# Designing a minibinder for UPF0225 protein DRQ32_06130

The target is the bacterial UPF0225 protein DRQ32_06130.

Target sequence: MSPAERCPCGTDMSYDECCGPLHRGEQRAEGAEELMLARYSAFVKGEVDFIIETSHPDRRQDLKREELEAWSKESTWHGLEMLEALDGDPGDSQGIIEFIARYTNSDGEDIEHHEKALFQFVKGHWYFVDGAPARQEPFVRDDDKVGRNDPCPCGSGKKYKKCCGKAAGAEAS

Starting binder: GIHTPFGNYTIWNKMEARINELVRRYPSEEAIRLFDRYLAELREEVKGDELKARLYEISVETAPKVLRRRLAQR

Folding the sequences together gives this model.
Amino acid sequence: MSPAERCPCGTDMSYDECCGPLHRGEQRAEGAEELMLARYSAFVKGEVDFIIETSHPDRRQDLKREELEAWSKESTWHGLEMLEALDGDPGDSQGIIEFIARYTNSDGEDIEHHEKALFQFVKGHWYFVDGAPARQEPFVRDDDKVGRNDPCPCGSGKKYKKCCGKAAGAEAS
Amino acid sequence: GIHTPFGNYTIWNKMEARINELVRRYPSEEAIRLFDRYLAELREEVKGDELKARLYEISVETAPKVLRRRLAQR
Repeated sequence: MSPAERCPCGTDMSYDECCGPLHRGEQRAEGAEELMLARYSAFVKGEVDFIIETSHPDRRQDLKREELEAWSKESTWHGLEMLEALDGDPGDSQGIIEFIARYTNSDGEDIEHHEKALFQFVKGHWYFVDGAPARQEPFVRDDDKVGRNDPCPCGSGKKYKKCCGKAAGAEAS
Repeated sequence: GIHTPFGNYTIWNKMEARINELVRRYPSEEAIRLFDRYLAELREEVKGDELKARLYEISVETAPKVLRRRLAQR
């Protein structure tokens, strides 16, 4: 099977055998992980109806179709990495999926989106509810021992001695 | 706030806004105490809403670590 025919979610199945049936409304996701895979594929394929319809009913009002269409179309999608699943199996009422999605946005920036996403099973359907970032900001380990005149690792642009190098409470306002 | 194609991060955005205020205005030890108090108040505010409470629990795993890192980096 050529890479162009493989489902974007990262399985070895074709799109038409994997996420396609879900996007066409022929099948429903049986768990949170399957829904996460299908939602990622929907961004890659431009299946915005699926993204909206699988969003929790209480959250749909905040979604803007035009914005979702633009991100799907204008981004170059590089892949999905599933890290962990907490619950979300068939029969569960909720699940948390930790994942990394990688893409290049319309400005040419490479994005590594690391999220814990909450899913809920409601009246026979799995929905994406919302999430939170799973990653802390980068920490430069080789620069843990910072000289007084070095740039502060907080990213302020100030020298360490004039920023994080001051004693707690010694700063002027 | 984080604006992404995957979610609005409604509960996280509240925590991040408070983190940024504390990092800007307070010494590290005070910022940490004030954030702990804020988290306790937010937990009470959302506990009557199942989805918000769950989103709080997801966000609270990361938020204190982000506060401490941004305090260390300022």

All structures and binding outcomes here are computed predictions, not measurements.

## The C-terminal half of helix 3

Is there any binding benefit from R70Y/L71F?

Prediction: No benefit, no harm. Binder Arg70 gives up a salt bridge to target Glu137, which therefore seems dispensable, and position 71 makes no lasting contact either way. The starting binder remains the working design, since only predicted improvements are carried forward.

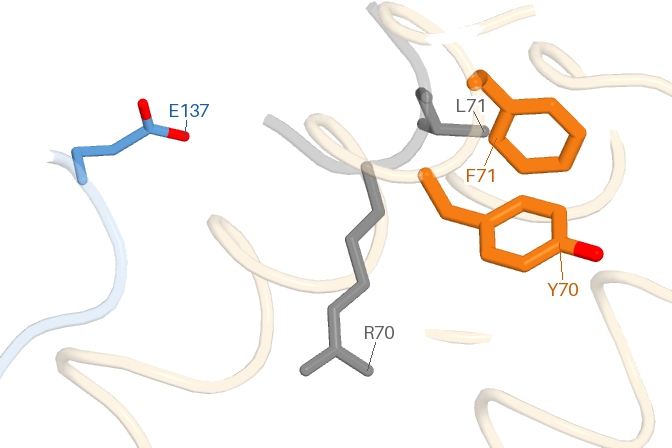
R70Y/L71F beside target Glu137, with old side chains gray, new ones orange and target residues blue. Each close-up shows one of several predicted models, with close polar atoms joined by dashes; only those that persist from model to model count as bonds in the text.

Is the E61K/R69D design worse at binding than the working design?

Prediction: Yes, far worse. Binder Glu61 pairs with target Lys116, whereas Lys61 lies against the similarly charged target Arg135. Binder Asp69 loses arginine's contacts with target Glu137 and Phe139, and the binder shifts. Repulsion may contribute, but either mutation could be responsible.

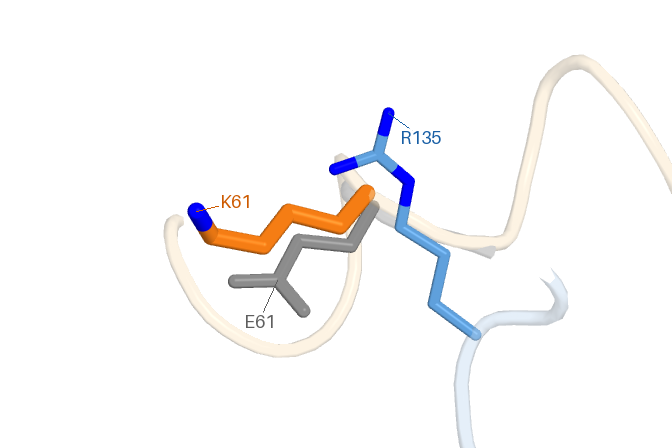
E61K near target Arg135, with the old binder overlaid on the new pose.

## The binder's loops

Does P5V/F6K enhance affinity over the working design?

Prediction: No, affinity is diminished. Binder Phe6 nestles among target Phe43, Trp77, Phe99, Ala101 and His113, a largely nonpolar pocket that probably suits a charge poorly. Lys6 finds no stable partner, binder position 5 leaves target Phe43 and Trp71 for Leu63 and Leu68, and the pose changes.

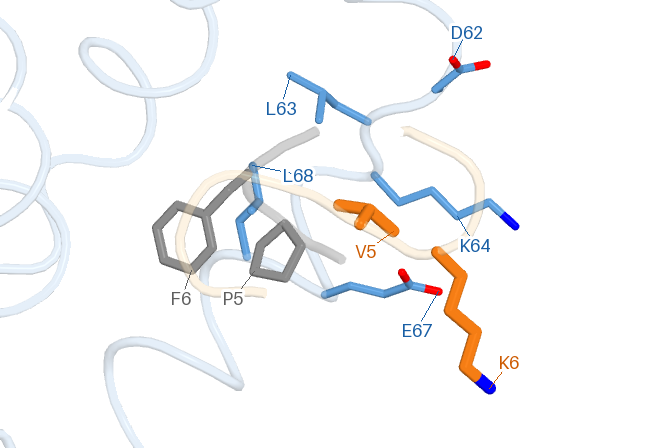
P5V/F6K near target Leu63, Glu67 and Leu68, with the old binder overlaid on the new pose.

Would Y9L be a gain or a loss for binding?

Prediction: A loss. Binder Tyr9 hydrogen-bonds to target His113 and Glu115 and lies along Gly131, Ala132 and Pro133. Leucine keeps the backbone bond to target Asp130 but loses those side-chain bonds and some packing, suggesting that tyrosine's hydroxyl-bearing ring matters.

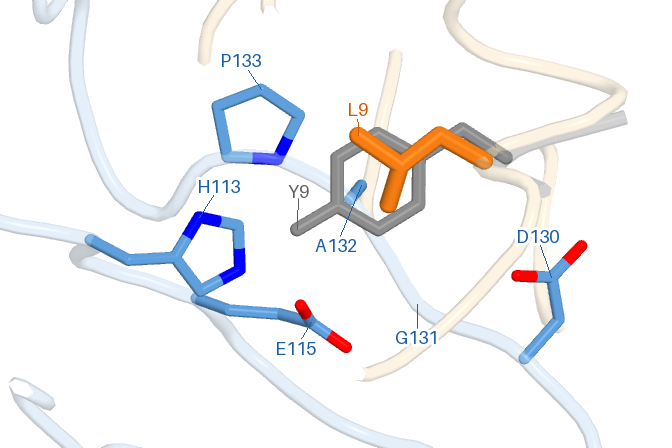
Y9L among target His113, Glu115 and Asp130 through Pro133.

What does P27L do to the interaction?

Prediction: It loosens it greatly, and the binder can no longer be placed reliably. Binder Pro27 has no persistent target contact, so contacts do not explain this. Its rigid ring may help shape its loop.

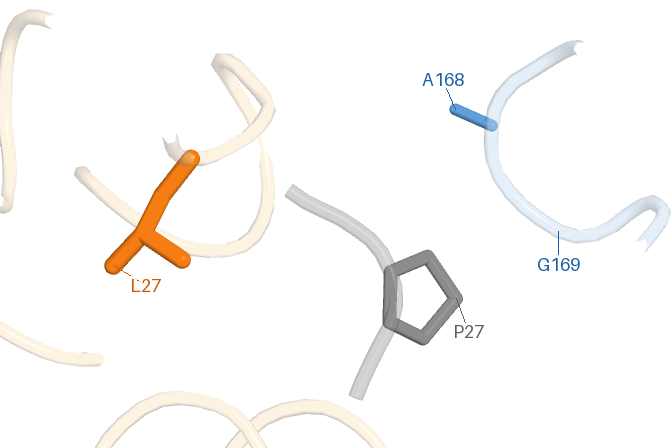
P27L overlaid on the earlier pose, near target Ala168 and Gly169.

## Helices 1 and 3

Does R54G/L71R bring any binding benefit?

Prediction: None, it is a liability. In helix 3, binder Arg54 hydrogen-bonds to target Gln94 and rests against Ile96 and Leu118. Glycine only grazes Leu118, and binder Glu50 also loses its bond to Gln94. Binder position 71 still has no regular partner, making R54G the likelier cause.

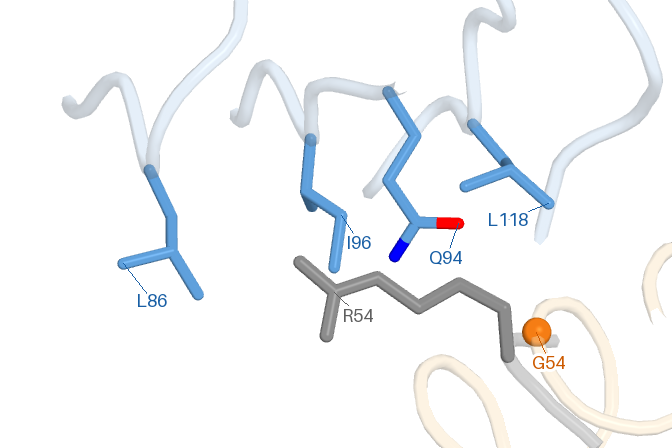
R54G facing target Leu86, Gln94, Ile96 and Leu118.

Does T10A/R69L bind worse than the working design?

Prediction: No, it binds better, and becomes the working design. In helix 1, binder Ala10 keeps the backbone bond to target Asp130 but drops threonine's side-chain bond. Binder Leu69 merely brushes target Gln136 and Glu137, giving up arginine's hold on Glu137 and Phe139. These losses do not explain the gain. Alanine's preference for helices might help, but neither mutation can be credited alone.

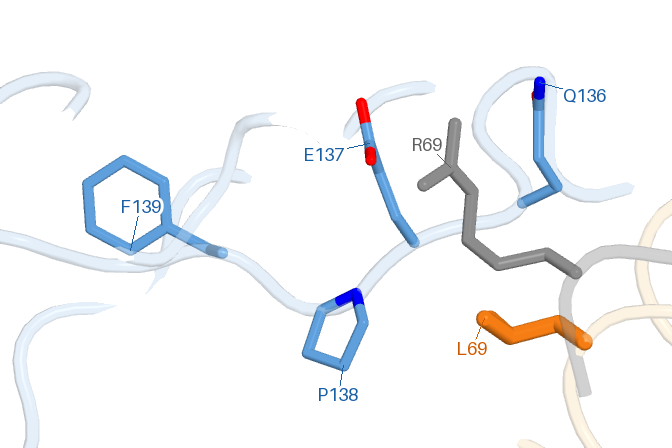
R69L beside target Gln136, Glu137, Pro138 and Phe139.

Does L55S/K65L show enhanced affinity?

Prediction: No, diminished. In helix 3, binder Ser55 gains a hydrogen bond to target Asp130 but loses leucine's packing against Leu118, while binder Asn8 and Tyr9 lose their backbone bonds to Asp130. Lost nonpolar contact is a plausible cause, although binder position 65 also loosens its contact with target Gln136.

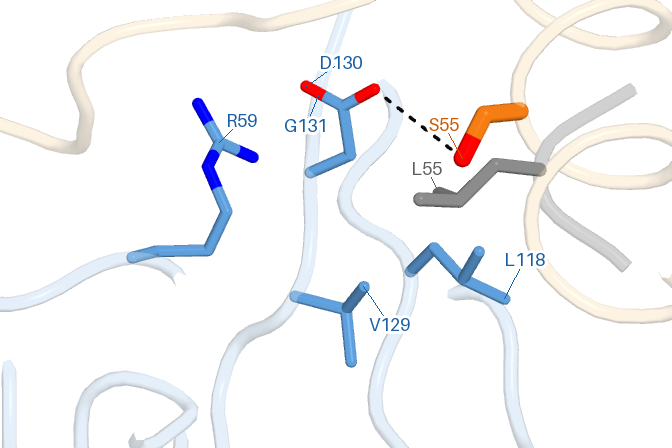
L55S among target Arg59, Leu118, Val129 and Asp130.

## The N-terminal loop and helix 3

Is F6T a gain or a loss for binding?

Prediction: A loss. Binder Thr6 leaves the aromatic pocket and hydrogen-bonds to target Glu67 as the binder repositions. Small, polar threonine probably cannot replace the buried ring, which fits the earlier result with lysine.

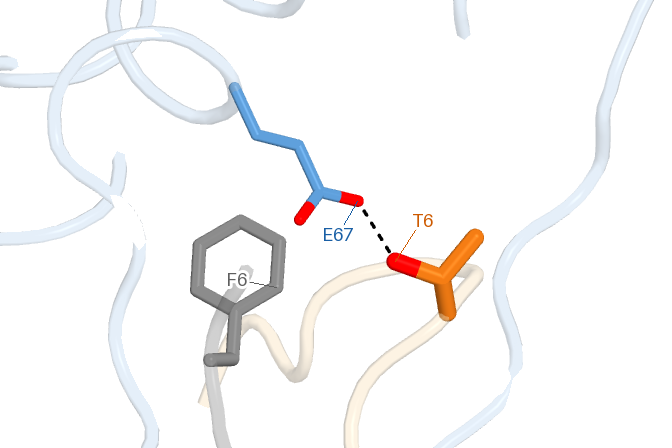
F6T near target Glu67, with the old binder overlaid on the new pose.

How does Y9L/L55I affect the interaction?

Prediction: It loosens it greatly. Binder Leu9 again lacks the bonds to target His113 and Glu115, and the pose moves. Binder Ile55 still meets target Leu118 and Asp130, but the drop exceeds that of Y9L on the starting binder, so isoleucine may add a cost.

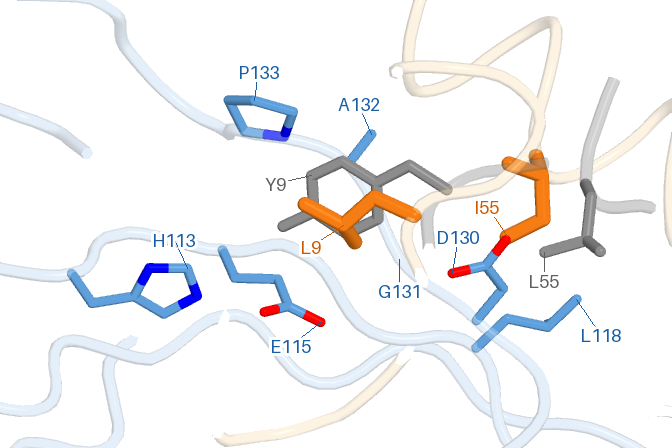
Y9L/L55I with target His113, Glu115, Leu118 and Asp130.

Is there any binding benefit from Q73R?

Prediction: Neither benefit nor harm, so it is not kept. Binder Gln73, at the tip of helix 3, has no settled contact, and arginine only skims target Asp150 and Pro151, apparently too lightly to matter.

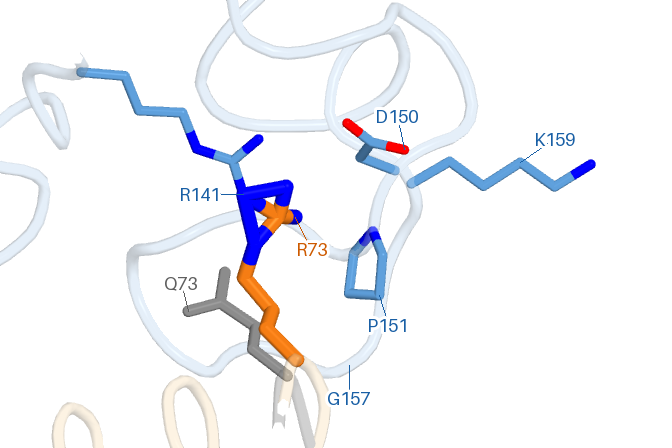
Q73R near target Arg141, Asp150 and Pro151.

Is R54T/K65E worse at binding than the working design?

Prediction: Yes, worse. Binder Thr54 touches target Leu118 but no longer Gln94 or Ile96, and binder Glu50 again loses its bond to Gln94. Arginine's reach seems useful, though binder Glu65 also makes less contact with target Gln136 than lysine does.

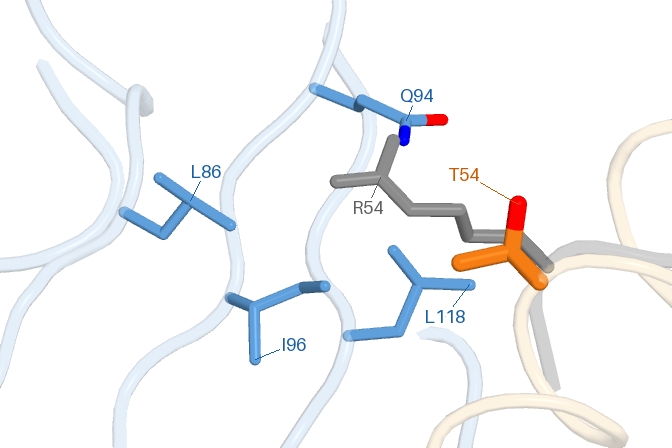
R54T facing target Leu86, Gln94, Ile96 and Leu118.

Does I2Y enhance affinity?

Prediction: No, it is comparable, and Ile2 stays. Binder Tyr2 keeps contact with target Pro133 and adds a hydrogen bond to His113, but binder Tyr9 loses its packing against Pro133. The effects may cancel.

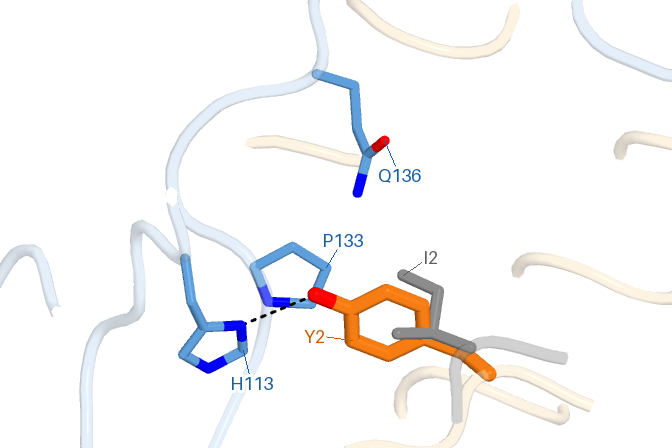
I2Y beside target His113, Pro133 and Gln136.

Would L55I alone be a gain or a loss for binding?

Prediction: A loss. Both side chains meet target Leu118 and Asp130, yet hydrogen bonds disappear from binder Asn8 to target Asp130 and from binder Glu50 to target Gln94. Isoleucine branches closer to the backbone, which may disturb how the helix sits.

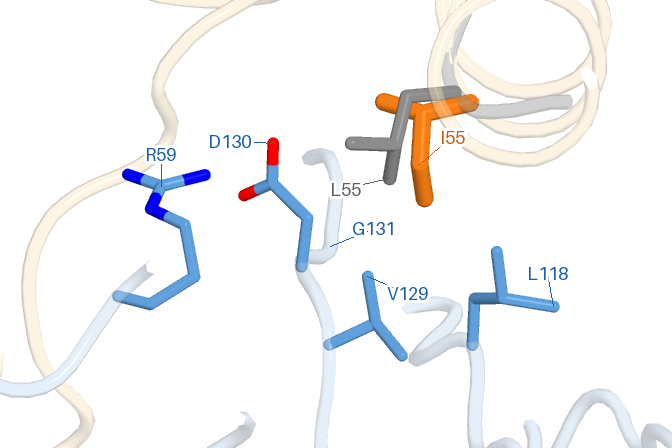
L55I among target Arg59, Leu118, Val129 and Asp130.

What does Y9R/R54H do to the interaction?

Prediction: It loosens it severely, leaving no dependable pose in which to read new contacts. The mutations remove binder Tyr9, partner to target His113 and Glu115, and binder Arg54, partner to target Gln94. Disrupting both patches together is a plausible explanation.

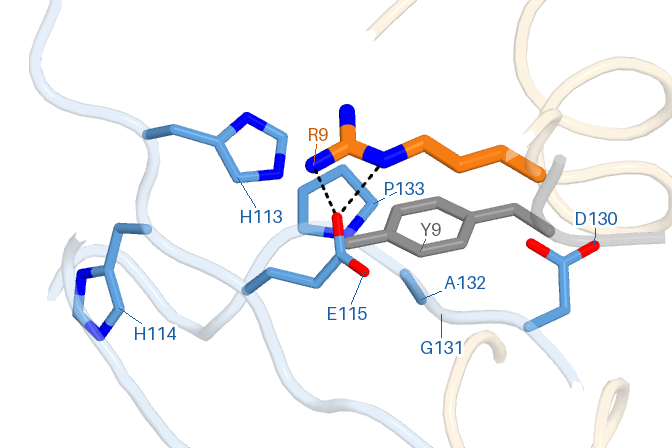
Y9R with target His113, Glu115, Asp130 and Pro133.

## Helices 1 and 2

Does W12Y offer any binding benefit?

Prediction: Yes, a benefit, and it joins the working design. In helix 1, binder Tyr12 rests against target Pro133 as tryptophan does, while binder Gly7 gains a backbone hydrogen bond to target Glu115. The smaller ring may let the neighboring loop settle closer.

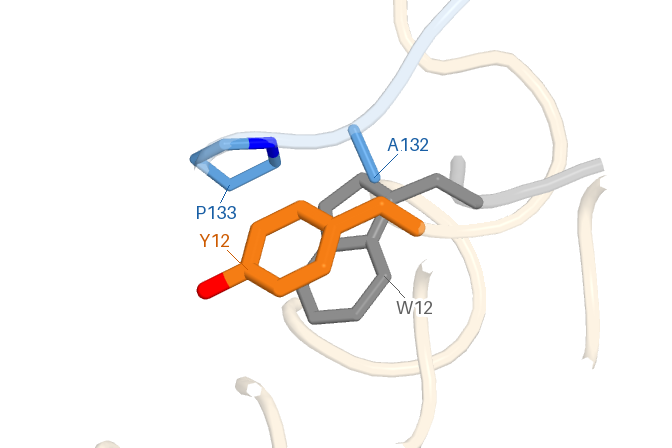
W12Y beside target Ala132 and Pro133.

Is L42F worse at binding than the working design?

Prediction: No, they are comparable, and Leu42 stays. Neither side chain at this position in binder helix 2 engages the target consistently, which probably explains the indifference.

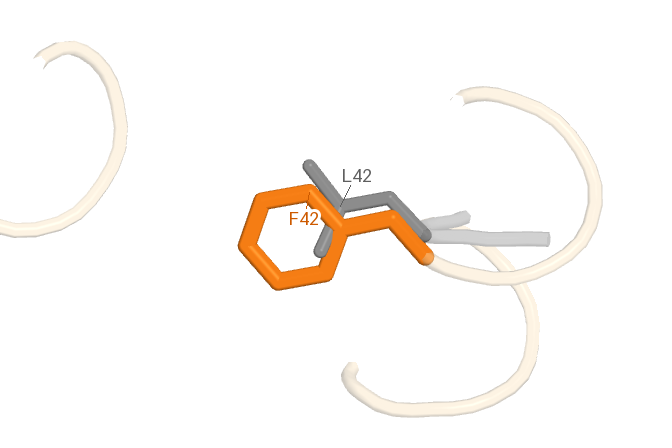
L42F, with no target residue near enough to draw.

## The whole interface

The best design carries T10A/W12Y/R69L and is predicted to bind far better than the start, with a confidently modelled interface.

Final binder: GIHTPFGNYAIYNKMEARINELVRRYPSEEAIRLFDRYLAELREEVKGDELKARLYEISVETAPKVLRLRLAQR

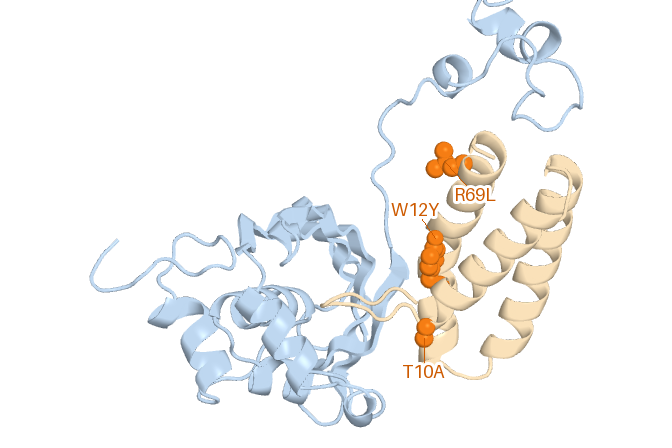
The final complex, with the target pale blue, the binder pale orange and the T10A/W12Y/R69L side chains as orange spheres.

In the binder's N-terminal loop, the predictions favor Phe6 filling the target's aromatic pocket and Tyr9 bonding to target His113 and Glu115, while the backbone of binder positions 8 to 10 holds target Asp130. At binder position 12, against target Pro133, they prefer tyrosine to tryptophan.

Along binder helix 3, they favor a long Arg54 reaching target Gln94 and Ile96, Leu55 against target Leu118, and an acidic Glu61 opposite target Lys116. The evidence for positions 54 and 61 comes only from paired mutations, as does that for binder Ala10 and Leu69.

They disfavor small polar or charged residues at binder position 6, replacing Tyr9 or the loop's Pro27, and even isoleucine at position 55. The mutations tried at binder positions 2, 42, 70 and 73 leave predicted binding little changed.